The target is a bacterial winged helix-turn-helix transcriptional regulator.

Target sequence: MEDDQLSATFAALADPTRRAILARLADGEATVNQLAEPFEMSLQAISKHLKVLERARLITRGRDAQWRPCRLQTAPLETASEWIERYRHVARDRLDRLDKEIQKLKQQQEGQNHE

Starting nanobody, numbered sequentially along the chain: EVQLVESGGGLVQPGGSLRLSCAASGFSNIGVFFIHWVRRAPGKGEELVARMIALFGSTYYADSVKGRFTISADISKNTAYLQMNSLRVEDTAVYYCARAGGYVGESYYRSAIDHWGQGTLVTVSS

Backbone model:
Amino acid sequence: MEDDQLSATFAALADPTRRAILARLADGEATVNQLAEPFEMSLQAISKHLKVLERARLITRGRDAQWRPCRLQTAPLETASEWIERYRHVARDRLDRLDKEIQKLKQQQEGQNHE
Amino acid sequence: EVQLVESGGGLVQPGGSLRLSCAASGFSNIGVFFIHWVRRAPGKGEELVARMIALFGSTYYADSVKGRFTISADISKNTAYLQMNSLRVEDTAVYYCARAGGYVGESYYRSAIDHWGQGTLVTVSS
């Protein structure tokens, strides 16, 4: 389940139009009509993107069937960020060990130069 | 558990500056959440001062603080900031940091907030 959700999140984010839709929703909620105009897309085309975002839980819709504004949800972004950060921690640990070795070498070299 | 810890409050003269910090723990990336600075003054209601979501570069400021306050974040330190310049007596309040996982409008921001800090007191007095 979590792997399926993570994959849905990354698949949803892999599209520049969907990322632009999310950026727009960071500034405020919007209906399908309000999104379709600035993106110069048909209602059908924008609705297809919104279904992908909703399945990924990156947006929610209001319960009013006539209005149904889209609102940004960030929980899947936190999950994806945690997955990426796990990778970053491994790389940071390796860099930290290297930095410690460089400092040891500098101290050894400085001691030799002053003897 | 999610925690938000504010610091940097204190006593300052009118015209002075302070920087508030909001250190986050229990989650790894403050930049994917809406981060709010909210203030409550004695005898006055609660006011949303500023809000941001760093991932998208989105910010909001109350009219009362535009041009004087700046919200920002350092993702590497998992910390948000409120830089307060040209402070006035009416800025005296307890300032709270708060996190939300979704957008709602400025009038209803409380409904989206899932975690609050304990607050830090800012007193602007001569």
């Amino acid at each position: 389940m979590e792997d399926d959700q993570l994959s849905a999140t990354f698949a949803a984010l892999a599209d520049p139009t969907r990322r632009a839709i999310l950026a727009r929703l960071a500034d405020g909620e919007a209906t399908v009509n309000q999104l379709a105009e600035p993106f110069e897309m048909s209602l059908q085309a924008i609705s297809k993107h919104l279904k992908v975002l909703e399945r990924a839980r990156l947006i929610t819709r209001g319960r009013d069937a006539q209005w149904r504004p889209c609102r940004l949800q960030t929980a899947p972004l936190e999950t994806a960020s945690e997955w990426i950060e796990r990778y970053r921690h491994v790389a940071r640990d390796r860099l930290d060990r290297l930095d410690k070795e460089i400092q040891k070498l500098k101290q050894q070299q400085e001691g030799q130069n002053h003897e | 558990e999610v925690q938000l810890v504010e610091s940097g409050g204190g006593l300052v003269q009118p015209g002075g500056s302070l920087r508030l910090s909001c250190a986050a723990s229990g989650f790894s990336n403050i930049g994917v959440f809406f981060i709010h600075w909210v203030r409550r003054a004695p005898g006055k209601g609660e006011e949303l001062v500023a809000r941001m979501i760093a991932l998208f570069g989105s910010t909001y400021y109350a009219d009362s603080v535009k041009g004087r306050f700046t919200i920002s974040a350092d993702i590497s330190k998992n910390t948000a900031y409120l830089q307060m310049n040209s402070l006035r007596v009416e800025d005296t309040a307890v300032y709270y940091c708060a996190r939300a996982g979704g957008y709602v409008g400025e009038s209803y921001y409380r409904s989206a907030i899932d975690h609050w800090g304990q607050g830090t007191l800012v007193t602007v007095s001569s």

All structures and binding effects described here are computed by a model, not measured.

Step 1. The starting nanobody is the first reference. Its Phe27 grazes target Glu78, and its Phe56 rests against target Leu22, Ala23, Ala26, Leu72 and Leu77. Its Tyr103 lies on target Asp27 and Gly28 and shares a backbone hydrogen bond with Leu72. What do F27P, F56D and Y103F do together?

Result: They are expected to hurt binding greatly, and the reference stays. The model finds no reliable pose. A likely cause is the charge that Asp56 brings to a nonpolar patch, though the edits are not tested separately.

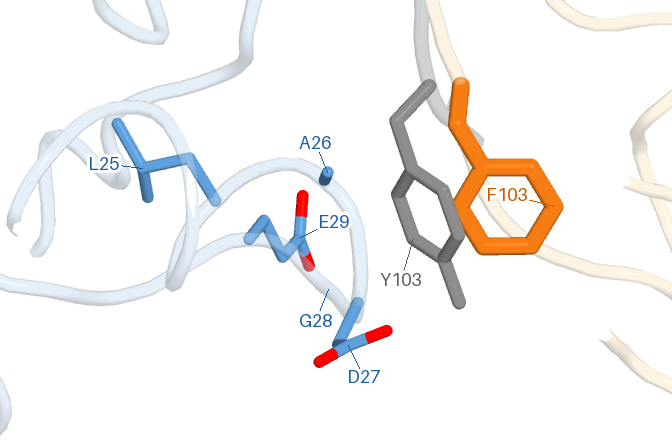
Y103F overlaid on the reference pose, with the old side chain gray, the new one orange and target residues Leu25 to Glu29 blue. Dashes in these pictures mark polar contacts in a single prediction; the text goes by what most predictions agree on, which may be fewer bonds.

Step 2. Binder Leu55 touches target Leu77, binder Phe56 covers the leucine and alanine patch, and binder Tyr103 meets target Asp27, Gly28 and Leu72. How does a variant with L55W, F56W and Y103D fare?

Result: This set is expected to hurt badly and is dropped. With no dependable pose, the reasons are guesses: two adjacent tryptophans may crowd the patch, and binder Asp103 may repel target Asp27.

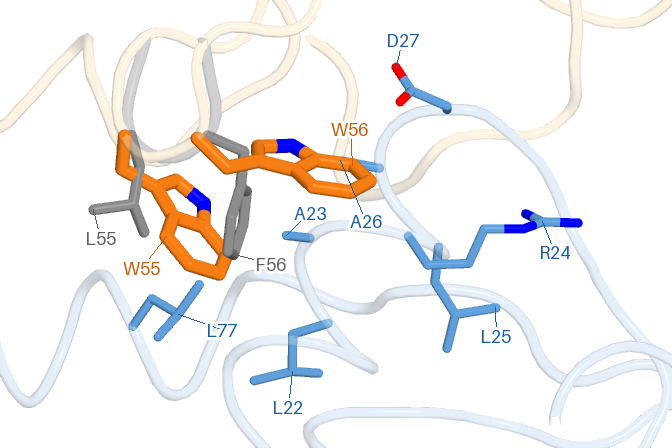
F56W and L55W overlaid on the reference pose, with target Leu22 to Asp27 and Leu77.

Step 3. In CDR1, Ser28 brushes target Ser81 and Glu82, while Phe33 leans on target Glu78. What if S28T and F33Y accompany F56E at the nonpolar patch?

Result: The edits are expected to hurt severely, and none is kept. The binder cannot be placed with confidence. Glutamate, like aspartate, is costly to remove from water, so F56E is the leading suspect.

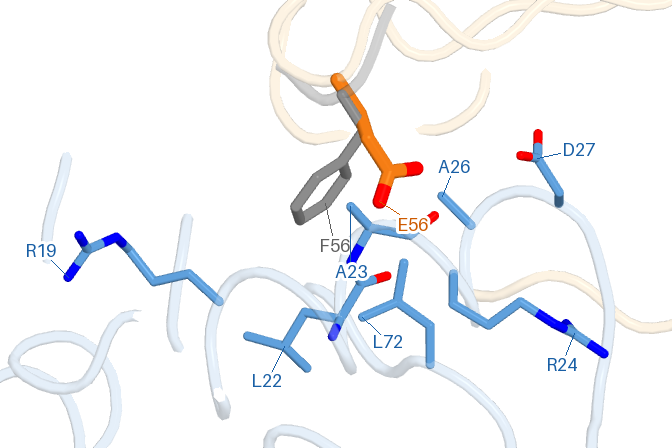
F56E overlaid on the reference pose, with target residues including Leu22, Ala23, Ala26 and Leu72.

Step 4. Gly101 in CDR3 hydrogen-bonds to target Thr74 through its backbone. What is the effect of adding a side chain with G101L?

Result: Predicted binding is about the same, and the reference keeps glycine. Leu101 makes the same bonds to target Thr74. The position seems to work through its main chain, with room for a leucine but little to gain from one.

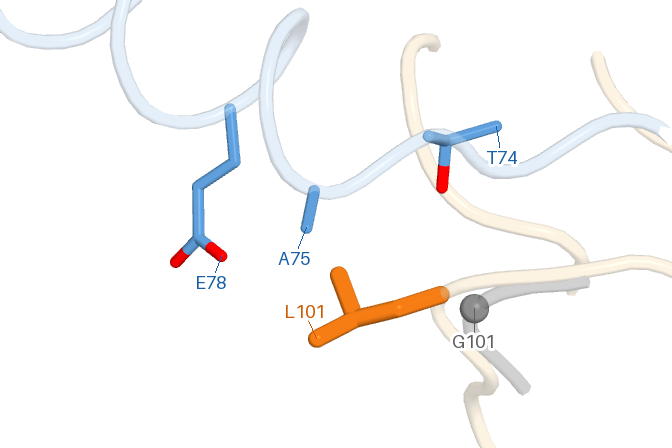
G101L beside target Thr74, Ala75 and Glu78.

Step 5. Binder Phe33 contacts target Glu78, and its neighbor Phe34 sits against target Ala26 and Leu72. What follows from F33Y with F34Q?

Result: The pair is expected to hurt and is set aside. Its pose is uncertain. Polar glutamine may be a poor substitute for a ring lying on nonpolar side chains, but this step cannot divide the blame.

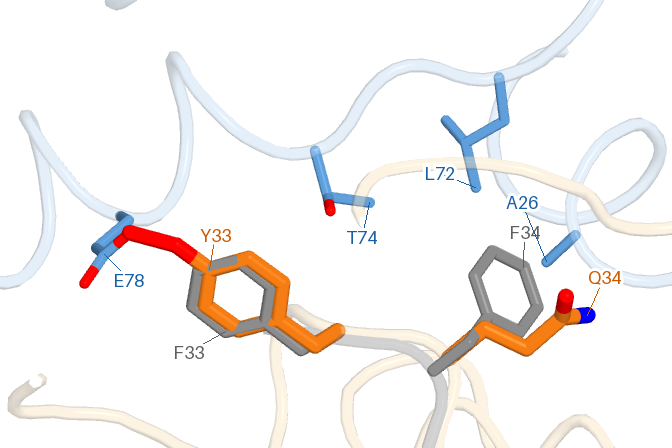
F33Y and F34Q with target Ala26, Leu72, Thr74 and Glu78.

Step 6. In CDR2, Phe56 occupies the nonpolar patch, while Ser58 touches target Ala26 and hydrogen-bonds to its backbone and to Asp27. How do F56M and S58K change the prediction?

Result: They are expected to hurt a great deal, leaving the reference unchanged. No trustworthy pose emerges. Methionine is nonpolar but lacks the flat, rigid face of phenylalanine, and lysine may be too long for its site despite the acidic target residue nearby.

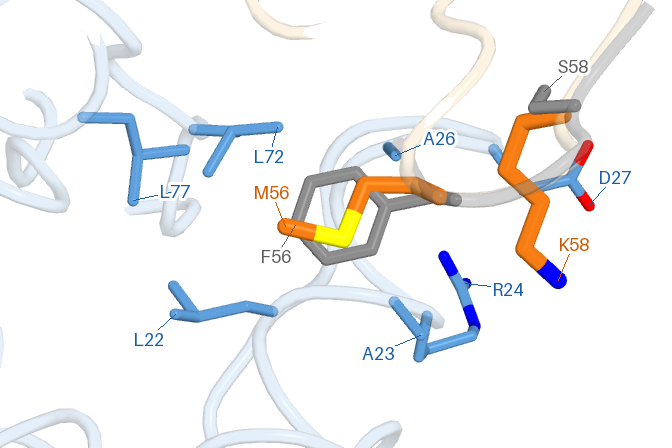
F56M and S58K with target residues including Leu22, Ala26, Asp27 and Leu77.

Step 7. Binder Ser28 lightly touches target Ser81 and Glu82, binder Asn29 contacts and hydrogen-bonds to Ser81, and binder Gly101 bonds to target Thr74. What happens with S28N, N29D and G101Y?

Result: Binding is expected to be hurt sharply, so the edits are discarded. The model gives no clear pose to explain why. Aspartate may disturb the bond to target Ser81, or tyrosine may not fit where leucine is tolerated.

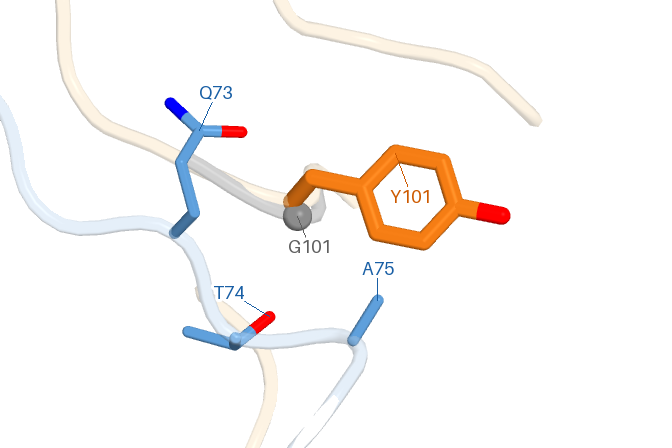
G101Y overlaid on the reference pose, with target Gln73, Thr74 and Ala75.

Step 8. Ala100 in CDR3 makes only marginal contact with target Thr74. What does A100R do alone?

Result: This edit is expected to hurt, and alanine stays. The new contacts cannot be read reliably. Since alanine itself touches so little, the long, charged arginine may act by disturbing the loop that presents binder Gly101 and Tyr103.

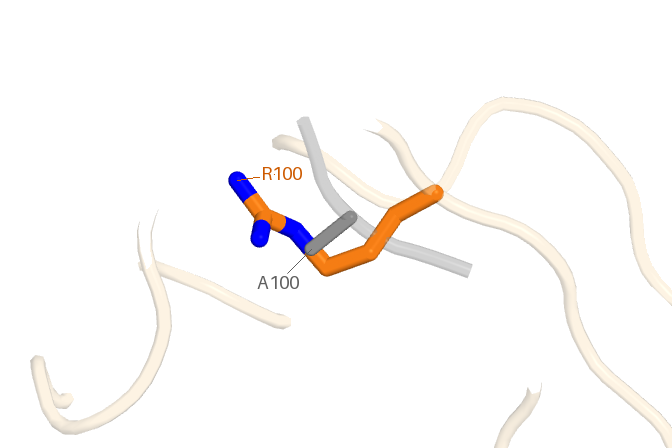
A100R, with no target residue close enough to be drawn.

Step 9. Binder Ser28 skims target Ser81 and Glu82, and binder Tyr108 has no lasting contact with the target. How do S28K and Y108E compare with the reference?

Result: Together they are expected to help, and both enter the reference. Neither new residue touches the target consistently, so the contacts do not explain the gain. Longer-range attraction between binder Lys28 and target Glu78 and Glu82 is possible, but neither edit is isolated.

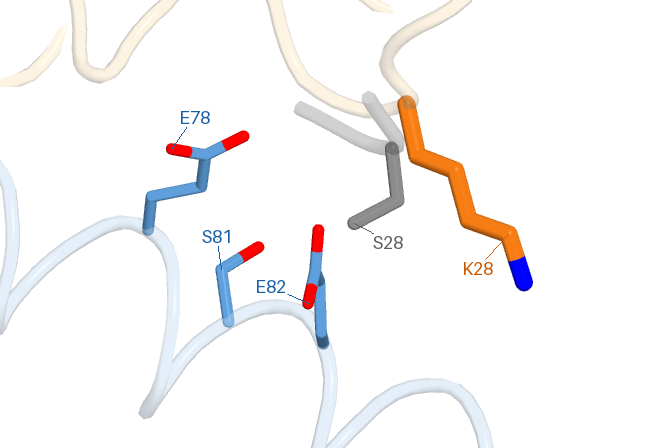
S28K with target Glu78, Ser81 and Glu82.

Step 10. Binder Asn29 hydrogen-bonds to target Ser81. Binder Ile53 grazes target Ala26, Leu72 and Thr74, and binder Gly102 grazes target Leu72, Gln73 and Thr74. What comes of N29Y, I53Y and G102A?

Result: The trio is expected to hurt heavily and is not carried forward. No pose is dependable. All three residues grow, so crowding is plausible, as is loss of the bond to target Ser81.

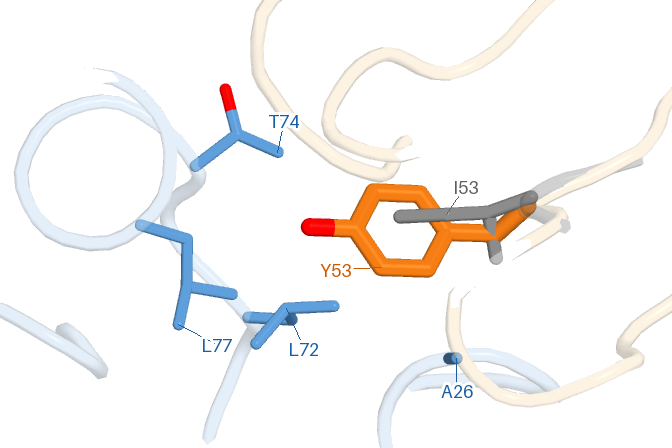
I53Y with target Ala26, Leu72, Thr74 and Leu77.

Step 11. In the current reference, binder Tyr103 rests on target Gly28 and Arg71 and pairs its backbone with that of Leu72. What does Y103W do?

Result: Tryptophan is expected to help, and this variant becomes the reference. Trp103 keeps the backbone bond and both packing partners, and also reaches target Asp27 and Glu29. Its larger ring probably covers more of this surface. As the only edit, it can take the credit.

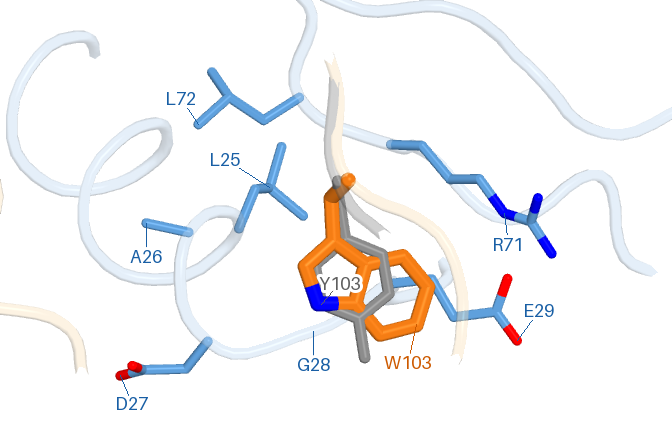
Y103W with target Leu25 to Glu29, Arg71 and Leu72.

Step 12. Binder Phe33 lies against target Glu78, and binder Ile53 just reaches target Ala26, Leu72 and Thr74. Binder Trp103 spans target Asp27 to Glu29 and Arg71 while bonding to Leu72. What is the effect of F33Y, I53V and W103Y?

Result: The combination is expected to hurt greatly, so the reference stands. Tyr33 gains a hydrogen bond to target Glu78, but Val53 has no steady contact, and Tyr103 touches only target Gly28, without the backbone bond. Undoing step 11 probably explains part of the loss, and the shorter valine may add to it.

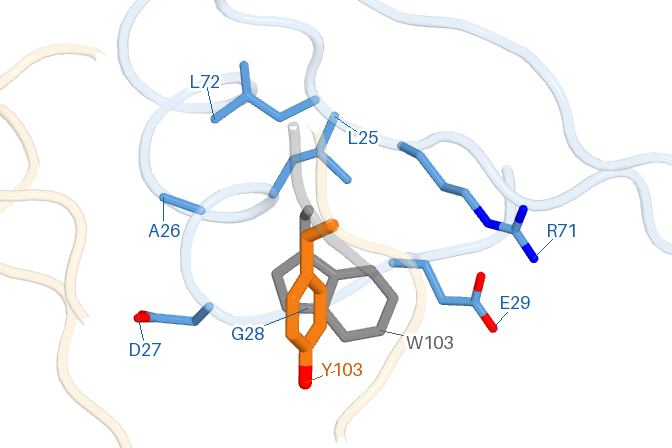
W103Y with target Leu25 to Glu29, Arg71 and Leu72.

Step 13. Binder Phe33 touches target Glu78, binder Ser58 hydrogen-bonds to target Ala26 and Asp27, and binder Gly105 has no stable partner. How do F33Y, S58A and G105P fare?

Result: These edits are expected to help, and all three join the reference. Tyr33 keeps its contact with target Glu78 and adds a hydrogen bond. Ala58 gives up the serine's bonds but nestles against target Ala26 and Asp27. Pro105 meets target Arg71 and may also stiffen CDR3. Any of these could contribute, although F33Y also appears in losing variants, so it does not guarantee a gain.

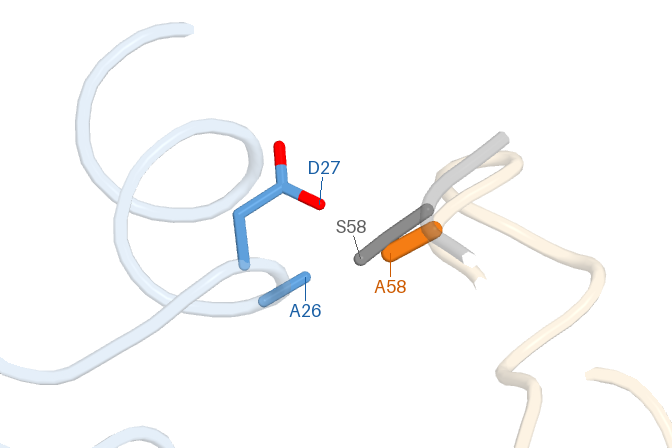
S58A beside target Ala26 and Asp27.

Step 14. Binder Tyr33 bonds to target Glu78, binder Phe34 now rests on target Leu72 and Thr74, and binder Phe56 still covers the nonpolar patch. What do Y33R, F34W and F56S bring?

Result: They are expected to hurt severely and are left behind. The model cannot settle on a pose. Small, polar serine probably leaves the patch uncovered, though the two CDR1 edits may cost something too.

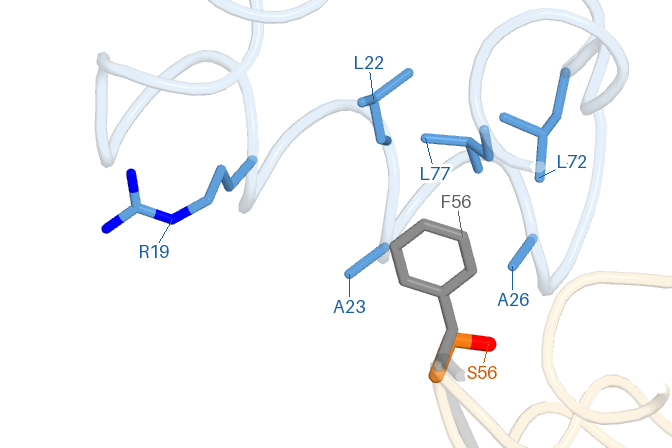
F56S overlaid on the reference pose, with target Arg19, Leu22, Ala23, Ala26, Leu72 and Leu77.

Step 15. Binder Phe56 contacts target Leu22, Ala23, Ala26, Leu72 and Leu77, while binder Gly102 brushes target Leu72 to Thr74. What about F56D with G102P?

Result: This pair is expected to hurt badly, and the reference holds. The pose is again unreliable. Besides the likely cost of a charge on the patch, proline could distort the backbone between binder Gly101 and Trp103, both of which hydrogen-bond to the target.

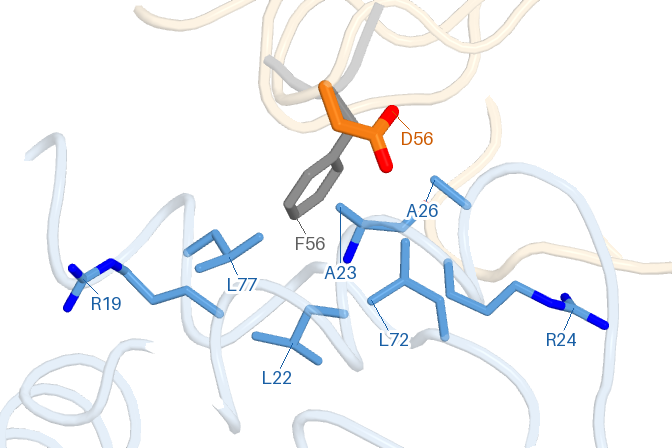
F56D overlaid on the reference pose, with target residues including Leu22, Ala23, Ala26, Leu72 and Leu77.

Step 16. Binder Ile53 lightly contacts target Ala26, Leu72 and Thr74, binder Ala58 sits on target Ala26 and Asp27, and binder Ala100 grazes Thr74. How do I53L, A58N and A100T affect the design?

Result: They are expected to hurt and are not adopted. Leu53 keeps the same light contacts, Asn58 adds a hydrogen bond to target Asp27, and Thr100 has no steady contact. Binder Phe56, though unedited, loses its contacts with target Leu72 and Leu77. That lost packing may outweigh the new bond.

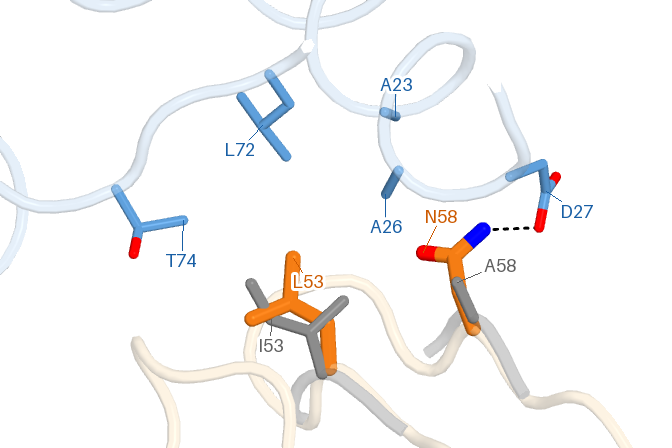
A58N and I53L with target Ala23, Ala26, Asp27, Leu72 and Thr74.

The best design overall is the reference from step 13, which carries S28K, F33Y, S58A, Y103W, G105P and Y108E. It is predicted to bind far better than the starting nanobody, and its interface is modelled with confidence.

Its sequence: EVQLVESGGGLVQPGGSLRLSCAASGFKNIGVYFIHWVRRAPGKGEELVARMIALFGATYYADSVKGRFTISADISKNTAYLQMNSLRVEDTAVYYCARAGGWVPESEYRSAIDHWGQGTLVTVSS

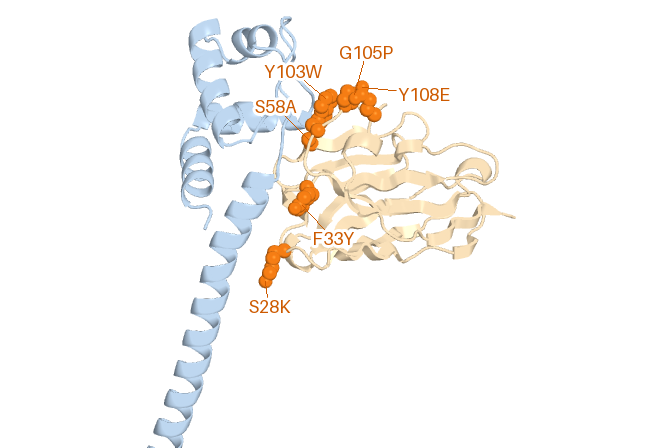
The whole final complex, with the target pale blue, the binder pale orange and the side chains that differ from the start as orange spheres.

Against this target, the predictions favor phenylalanine at binder position 56, covering target Leu22, Ala23, Ala26, Leu72 and Leu77. Every variant that replaces it fares far worse, although each also carries other edits. At position 103 they favor tryptophan over tyrosine, with the broad ring lying across target Gly28, Glu29 and Arg71. The backbones of binder Gly101 and Trp103 hydrogen-bond to target Thr74 and Leu72, so the shape of CDR3 probably matters along with its side chains.

Around this core, the favored binder has a polar Asn29 bonding to target Ser81, a nonpolar Val32 against target Leu77 and Glu78, and a Tyr33 that both touches and bonds to Glu78. Its aromatic Phe34 lies on target Leu72 and Thr74, its small Ala58 on target Ala26 and Asp27, and its Pro105 on target Arg71.

The predictions argue against arginine at binder position 100. Less directly, they argue against charged or small polar residues at 56, bulky ones at 53 and 58, and replacements for Phe34 or Gly102. They also suggest that an extra hydrogen bond is a poor trade when the aromatic residues at 56 or 103 lose contact with the target.